Reading a helical surface: substitutions in a nanobody against a MazG-like protein

The surface this binder covers lies mostly on helices of a MazG-like family protein from Bacillaceae, and it is mixed in character. One end is greasy, the middle carries acidic and basic side chains close together, and a further patch pairs an aromatic ring with an acid beside a loop. The binder is a nanobody, a single antibody domain that makes contact mainly through its three CDR loops. Everything said here about structure and binding is computed, not measured in a laboratory.

Target sequence: MDMDAFLLRTALDAVESERKRQNEKWGRQRHDYGDWLKILVEEVGEVAQAMQKDMGWGKESDAGNLFEELVHTAAVAVAMAEQVFEQEGLHPGKERDESSKESG
Starting nanobody sequence: EVQLVESGGGVVQPGGSLRLSCVASRIDFSILIMAWYRQTPGNQRDWLATISNKGYIMYADSVKGRFTVSRDNAKNTVYLQMNSLRPEDTALYYCRDIRYGYWGQGTLVTVSS

Predicted structure:
Amino acid sequence: MDMDAFLLRTALDAVESERKRQNEKWGRQRHDYGDWLKILVEEVGEVAQAMQKDMGWGKESDAGNLFEELVHTAAVAVAMAEQVFEQEGLHPGKERDESSKESG
Amino acid sequence: EVQLVESGGGVVQPGGSLRLSCVASRIDFSILIMAWYRQTPGNQRDWLATISNKGYIMYADSVKGRFTVSRDNAKNTVYLQMNSLRPEDTALYYCRDIRYGYWGQGTLVTVSS
């Protein structure tokens, strides 16, 4: 595996593990997209804060790990994408049950 | 508190082998991305190898073919097998969790006749 493939795979695996952790902690989340946007903007704020700590402002703190904050932000976007995909591509309520139509 | 504890360092002759261990506690090891670094006095830490949570591995060119990283999730442990050791491998060796940024305290490896 070359370095670029390793970096991509490792970052994506981290996002996947965070999505699983979120589901374990909070269950399946669905929000209106205004609330999703507020959640996403909060995560971007955490990223900005981590970047400021990396610039040498104040004390070093493990709470500002940039990799971790970027993974959290990406996981929120993935959760949003899952909701979009469910609503537009995998809605089981539109299935084609011919027996239900016949008995109707 | 999360802890990473390295062990297995010691003194070996050139050409010898050592196996380092790093045990993680108070954390879900299965999602961690684990890496090994080493440091000589007055220098920055040099990256050696990384093993992802899914077991993908990357090595620095300086150790490729001589060092092997592995993990055992059941024991919350990452290993560094070091073979064909040279005097320039003398250093303090650290494990690191890349996922959250934790560092171990280090274990000393000395390669000398």

Residues are numbered sequentially along each chain. In the starting model, CDR2 covers the greasy end: Thr50, Tyr56 and Met58 lie against the target's Met1, Asp2, Met3, Phe6 and Arg9, with framework Trp47 also on Met3. Lys54 pairs with the target's Glu16. CDR1 brings Ile33 to the target's Thr10 and Phe67, and CDR3 brings Arg99 to Glu18 and Tyr100 to Asn65 and Glu68. Each round changes the parent sequence, which is replaced only when a variant ranks higher.

The first round combines Thr50 to Gln, Asn53 to Arg and Met58 to Gln, all in CDR2. Thr50 rests on the target's Phe6, Met58 on Asp2, Met3 and Phe6, and Asn53 only grazes Asp13 and Ser17. Predicted binding is much weaker, and the parent sequence stays. The model offers no reliable placement for the new side chains. Two polar glutamines facing a greasy patch are a plausible cause, though the three changes cannot be separated.

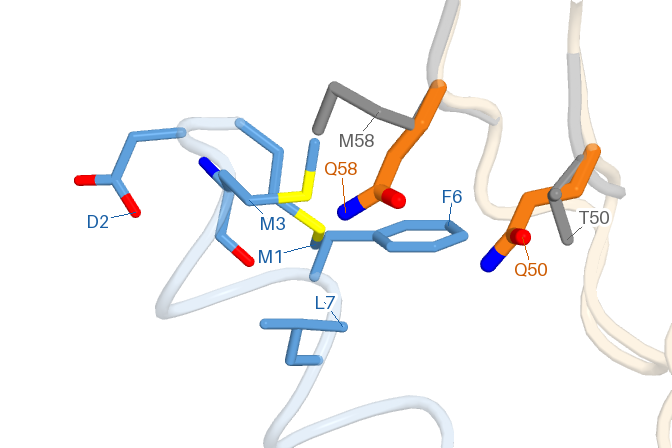
Met58 to Gln and Thr50 to Gln near the target's Met1, Asp2, Met3, Phe6 and Leu7, with the old side chains gray, the new ones orange and the target blue. Dashes in these pictures mark polar contacts in a single prediction; the description keeps to bonds found in a majority of the models.

Next come Asn53 to Tyr, Ile57 to Gly and Arg99 to Lys. Ile57 has only slight contact with the target's Phe6, while Arg99 in CDR3 forms a salt bridge with Glu18 despite sitting near the like-charged Arg21. The modelled interface deteriorates sharply, so the parent is kept. Lysine preserves the positive charge, so charge alone does not explain the loss, and without a dependable pose the cause stays open.

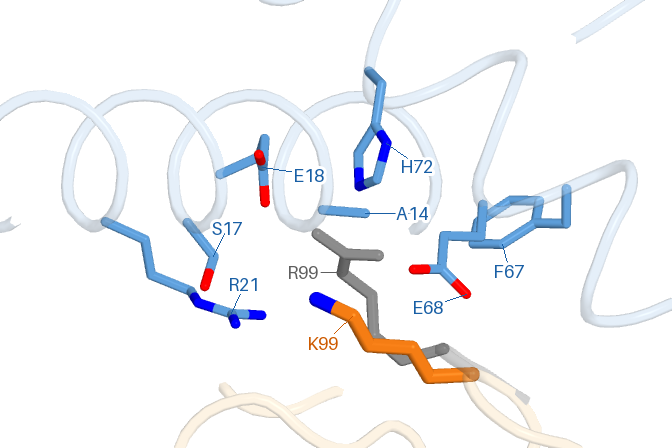
Arg99 to Lys beside the target's Ala14, Ser17, Glu18, Arg21, Phe67, Glu68 and His72.

The third round pairs Ile33 to Val in CDR1 with Tyr100 to Thr in CDR3. Ile33 sits against the target's Thr10 and Phe67; Tyr100 lies on Glu68, and its backbone hydrogen-bonds to Asn65. The pair is predicted to be deleterious, and the parent remains. Both new side chains are smaller, which may leave contacts underfilled, but the variant's pose is too uncertain to show it.

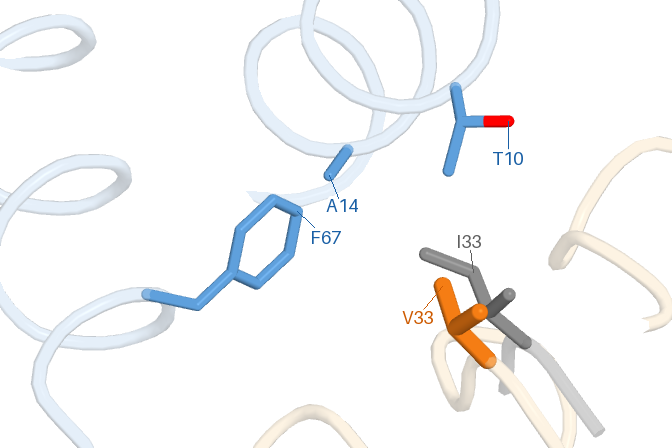
Ile33 to Val near the target's Thr10, Ala14 and Phe67.

Ile33 to Leu is then tried alone, at the same contact with the target's Thr10 and Phe67. It ranks lower, and isoleucine is retained. Leucine is equally greasy and about the same size, so the likely issue is its different branching, although no trustworthy pose confirms this.

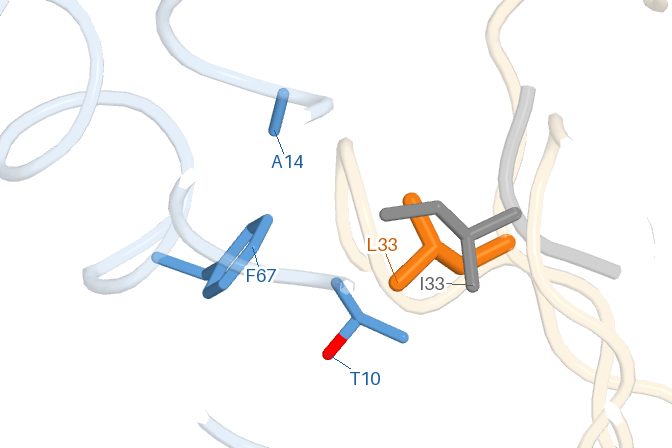
Ile33 to Leu near the target's Thr10, Ala14 and Phe67.

Another single substitution, Ile31 to Val, trims a CDR1 side chain that rests on the target's Ser17. It is predicted to be neutral, and the parent sequence is unchanged. Valine still lies on Ser17, so the lost carbon probably matters little here.

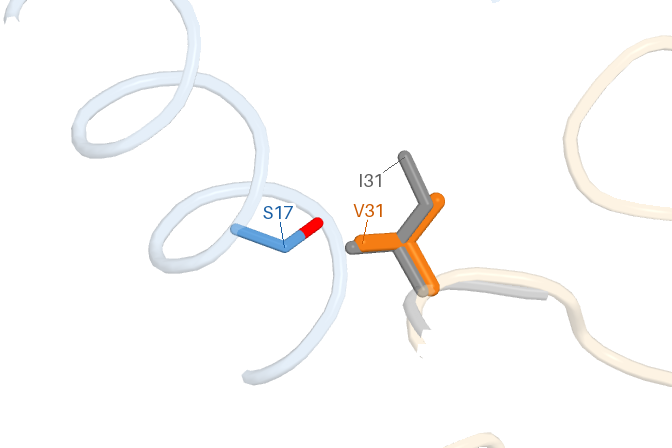
Ile31 to Val beside the target's Ser17.

Lys54 to Tyr, also alone, replaces a CDR2 residue that covers the target's Asp13 and forms a salt bridge with Glu16. Predicted affinity is far lower, and lysine stays. The new contacts cannot be read with confidence, but tyrosine has no positive charge to offer two acidic neighbors, which probably accounts for much of the loss.

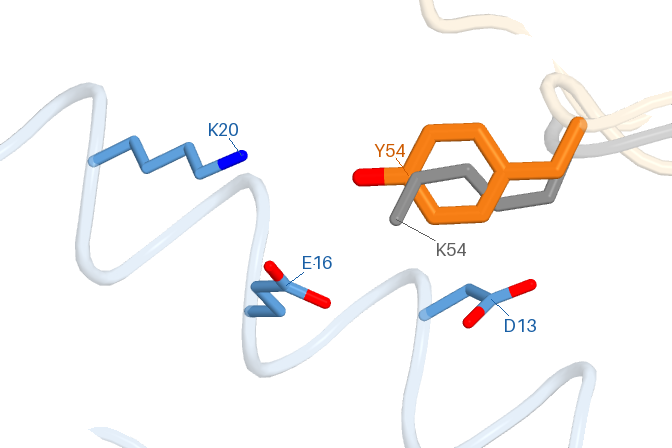
Lys54 to Tyr near the target's Asp13, Glu16 and Lys20.

Lysine 54 is changed again, now to Asp, together with Ile33 to Leu and Ser52 to Ala. Ser52 makes only light contact with the target's Thr10. The trio ranks far lower than the parent, which is kept. An aspartate facing Asp13 and Glu16 would be expected to repel them, and leucine at 33 already scored poorly alone; the contribution of Ala52 is unknown.

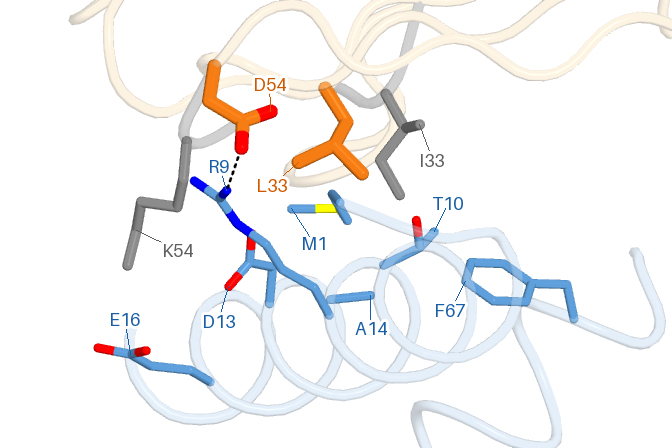
Ile33 to Leu and Lys54 to Asp among the target's Met1, Arg9, Thr10, Asp13, Ala14, Glu16 and Phe67.

Ile33 to Leu returns with Ile98 to Val, a CDR3 change at a residue that lightly touches the target's Asn65 and Phe67. Predicted binding is much weaker, and the parent holds. Because leucine alone cost less, the shorter Val98 probably adds to the harm, though the model gives no firm contacts to show how.

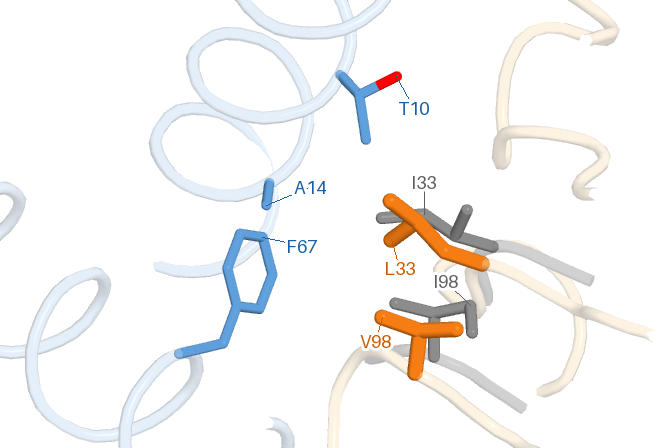
Ile33 to Leu near the target's Thr10, Ala14 and Phe67, from the variant that also carries Ile98 to Val.

Now Ile57 to Trp is joined by Arg99 to Tyr, which removes the salt bridge with the target's Glu18. The modelled interface improves, and this variant becomes the parent sequence. Tyr99 lies against the target's Ala14, Phe67, Glu68 and Val71, and its backbone hydrogen-bonds to Asn65, as does that of Ile98. Asn53 gains a hydrogen bond to Ser17, while Ile31 leaves Ser17 and Tyr100 loses its backbone bond. Trp57 still only grazes Phe6. An aromatic ring probably suits Phe67 and Val71 better than a charge does, but the two substitutions were not tested apart.

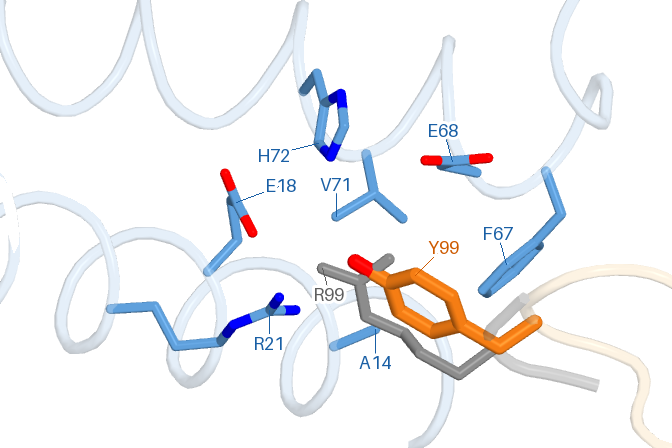
Arg99 to Tyr among the target's Ala14, Glu18, Arg21, Phe67, Glu68, Val71 and His72.

Tyr56 to Val follows alone in CDR2, where the tyrosine covers the target's Met1, Phe6 and Arg9. The variant ranks higher and is carried forward. Valine touches the same three residues, so the contacts do not explain the gain; a compact greasy side chain may simply fit this patch more easily.

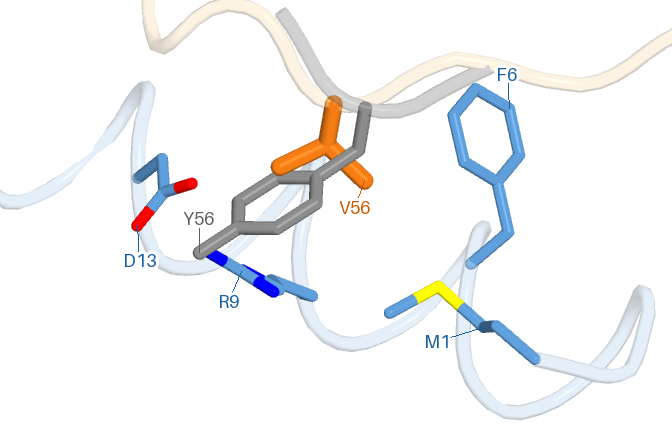
Tyr56 to Val near the target's Met1, Phe6, Arg9 and Asp13.

Three CDR1 substitutions come together: Asp28 to Glu, Ile31 to Gly and Ile33 to Val. In the current parent, Asp28 grazes the target's Arg21, Ile31 lies on Arg21, and Ile33 holds Thr10 and Phe67. The set is predicted to be strongly deleterious and is dropped. Glu28 has no steady contact, Gly31 only skims Arg21, and Val33 keeps Thr10 but loses Phe67. Shrinking two side chains at once probably thins the contact.

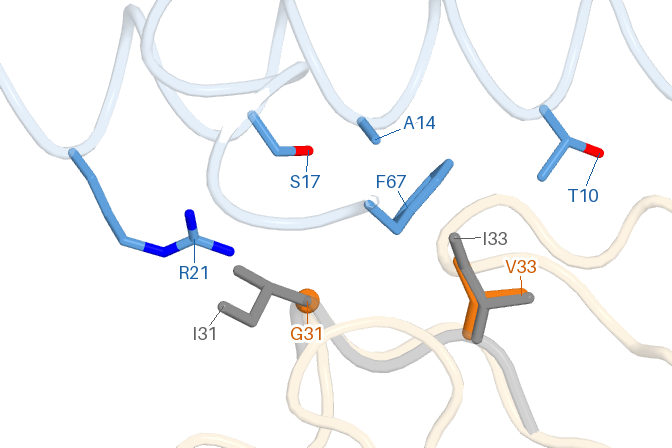
Ile33 to Val and Ile31 to Gly near the target's Thr10, Ala14, Ser17, Arg21 and Phe67.

The next variant combines Ile33 to Val with Tyr100 to Leu and Gly101 to Ile in CDR3. Tyr100 covers the target's Glu68, and Gly101 sits lightly by Asn65. Predicted affinity falls steeply, leaving the parent in place. No reliable pose emerges; a bulky side chain in place of glycine may disturb the loop, but the changes are not separated.

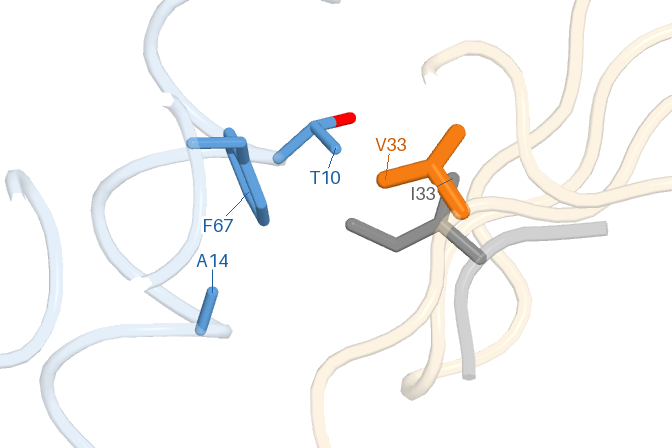
Ile33 to Val near the target's Thr10, Ala14 and Phe67, in the newer parent.

Lys54 to Arg is tested with Tyr100 to Thr and Gly101 to His. Lys54 now lies on the target's Asp13 with the like-charged Lys20 nearby. The modelled interface is much worse, and the parent survives. Arginine keeps the positive charge, so suspicion falls more naturally on the two CDR3 changes, but the uncertain pose cannot settle it.

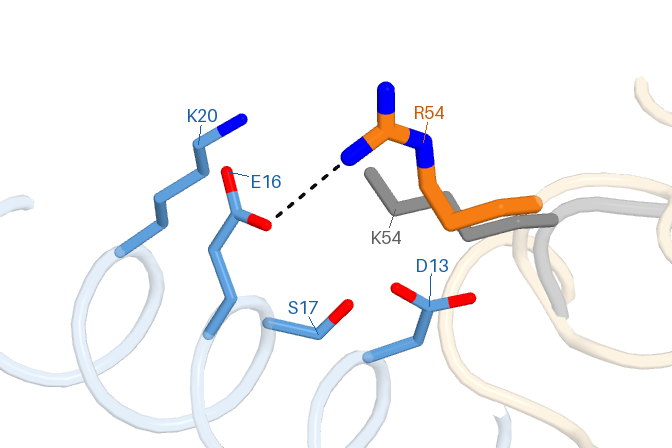
Lys54 to Arg near the target's Asp13, Glu16, Ser17 and Lys20.

Ile31 to Arg, Ser52 to Asn and Tyr100 to Phe are made together, replacing contacts with the target's Arg21, Thr10 and Glu68 respectively. Predicted binding is stronger, and the triple variant becomes the parent. Arg31 forms a salt bridge with Glu18 while still lying on Arg21, Asn52 hydrogen-bonds to Thr10 and Asp13, and Phe100 stays on Glu68. The side chain of Asn53 also gains a hydrogen bond to the backbone of Asp13, and Met58 reaches Met1. The added polar pairings probably help, though no single change can claim the gain.

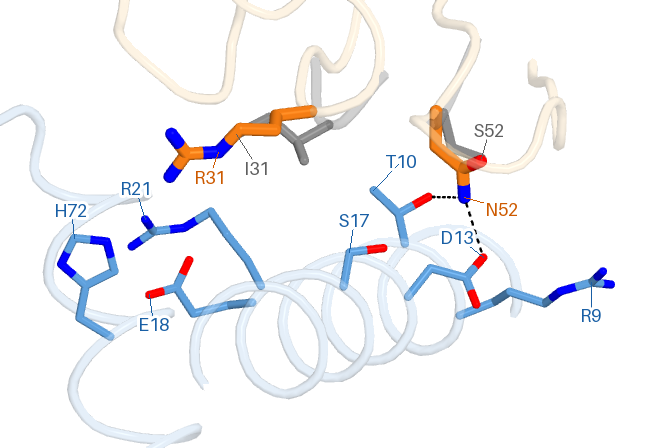
Ile31 to Arg and Ser52 to Asn among the target's Arg9, Thr10, Asp13, Ser17, Glu18, Arg21 and His72.

Thr50 to Val, Asn52 to Ser and Tyr99 to Phe are then combined, at residues touching the target's Phe6, Thr10 with Asp13, and the Phe67 patch. The variant ranks far lower and is set aside. Val50 and Phe99 keep the contacts of their predecessors, but Ser52 loses both hydrogen bonds and Asn53 lets go of Asp13. Those lost polar contacts are the likeliest visible cause.

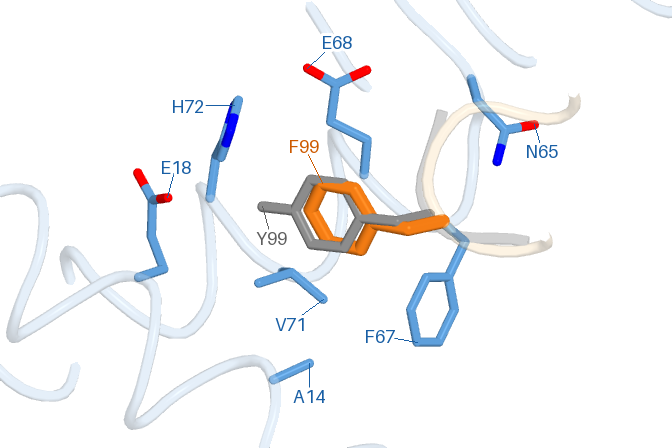
Tyr99 to Phe among the target's Ala14, Glu18, Asn65, Phe67, Glu68, Val71 and His72.

Trp57 to Val is paired with Tyr99 to Trp, the first at the edge of the target's Phe6 and the second on Phe67, Glu68 and Val71. Predicted binding is much weaker, so the parent stands. Trp99 still covers those three residues, but its backbone bond to Asn65 is gone, Phe100 no longer touches Glu68, and Met58 leaves Met1. The larger ring may displace its surroundings, although Val57 could contribute.

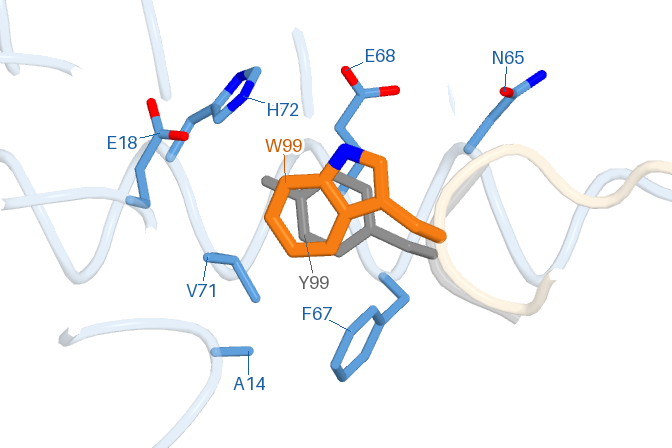
Tyr99 to Trp among the target's Ala14, Glu18, Asn65, Phe67, Glu68, Val71 and His72.

The overall best is therefore the parent carrying Arg31, Asn52, Val56, Trp57, Tyr99 and Phe100, which is predicted to bind far better than the starting design.

Final nanobody sequence: EVQLVESGGGVVQPGGSLRLSCVASRIDFSRLIMAWYRQTPGNQRDWLATINNKGVWMYADSVKGRFTVSRDNAKNTVYLQMNSLRPEDTALYYCRDIYFGYWGQGTLVTVSS

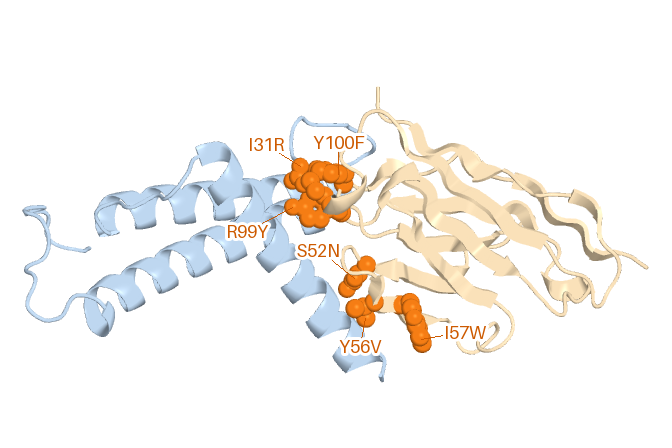
The whole final complex, with the target in pale blue, the binder in pale orange and the side chains that differ from the start as orange spheres.

For the target's greasy end, around Met1, Met3 and Phe6, the predictions favor compact or greasy side chains: Val56, which improved on tyrosine by itself, and Met58, with Thr50 also in place. Glutamines at 50 and 58 appeared only in a failed combination. Trp57 belongs to an improved pair, but its own value is unproven.

Along the acidic stretch, they favor a positive charge at 54, since tyrosine alone was costly and aspartate failed in company. Asn52 and Asn53 supply hydrogen bonds around Thr10 and Asp13, and Arg31 can pair with Glu18; the support for asparagine at 52 and arginine at 31 comes from combinations.

At the Phe67 patch, isoleucine at 33 is the safest choice: leucine was worse alone, and valine appeared only in losing sets. Tyr99 is favored over the alternatives tried, with phenylalanine and tryptophan both failing alongside other changes. An aromatic residue at 100 over Glu68 looks suitable, as threonine and leucine occurred only in failures. Finally, the predictions favor leaving Gly101 and Ile98 alone, and avoiding negative charge near Asp13 and Glu16 or changes that loosen the CDR3 backbone's hold on Asn65.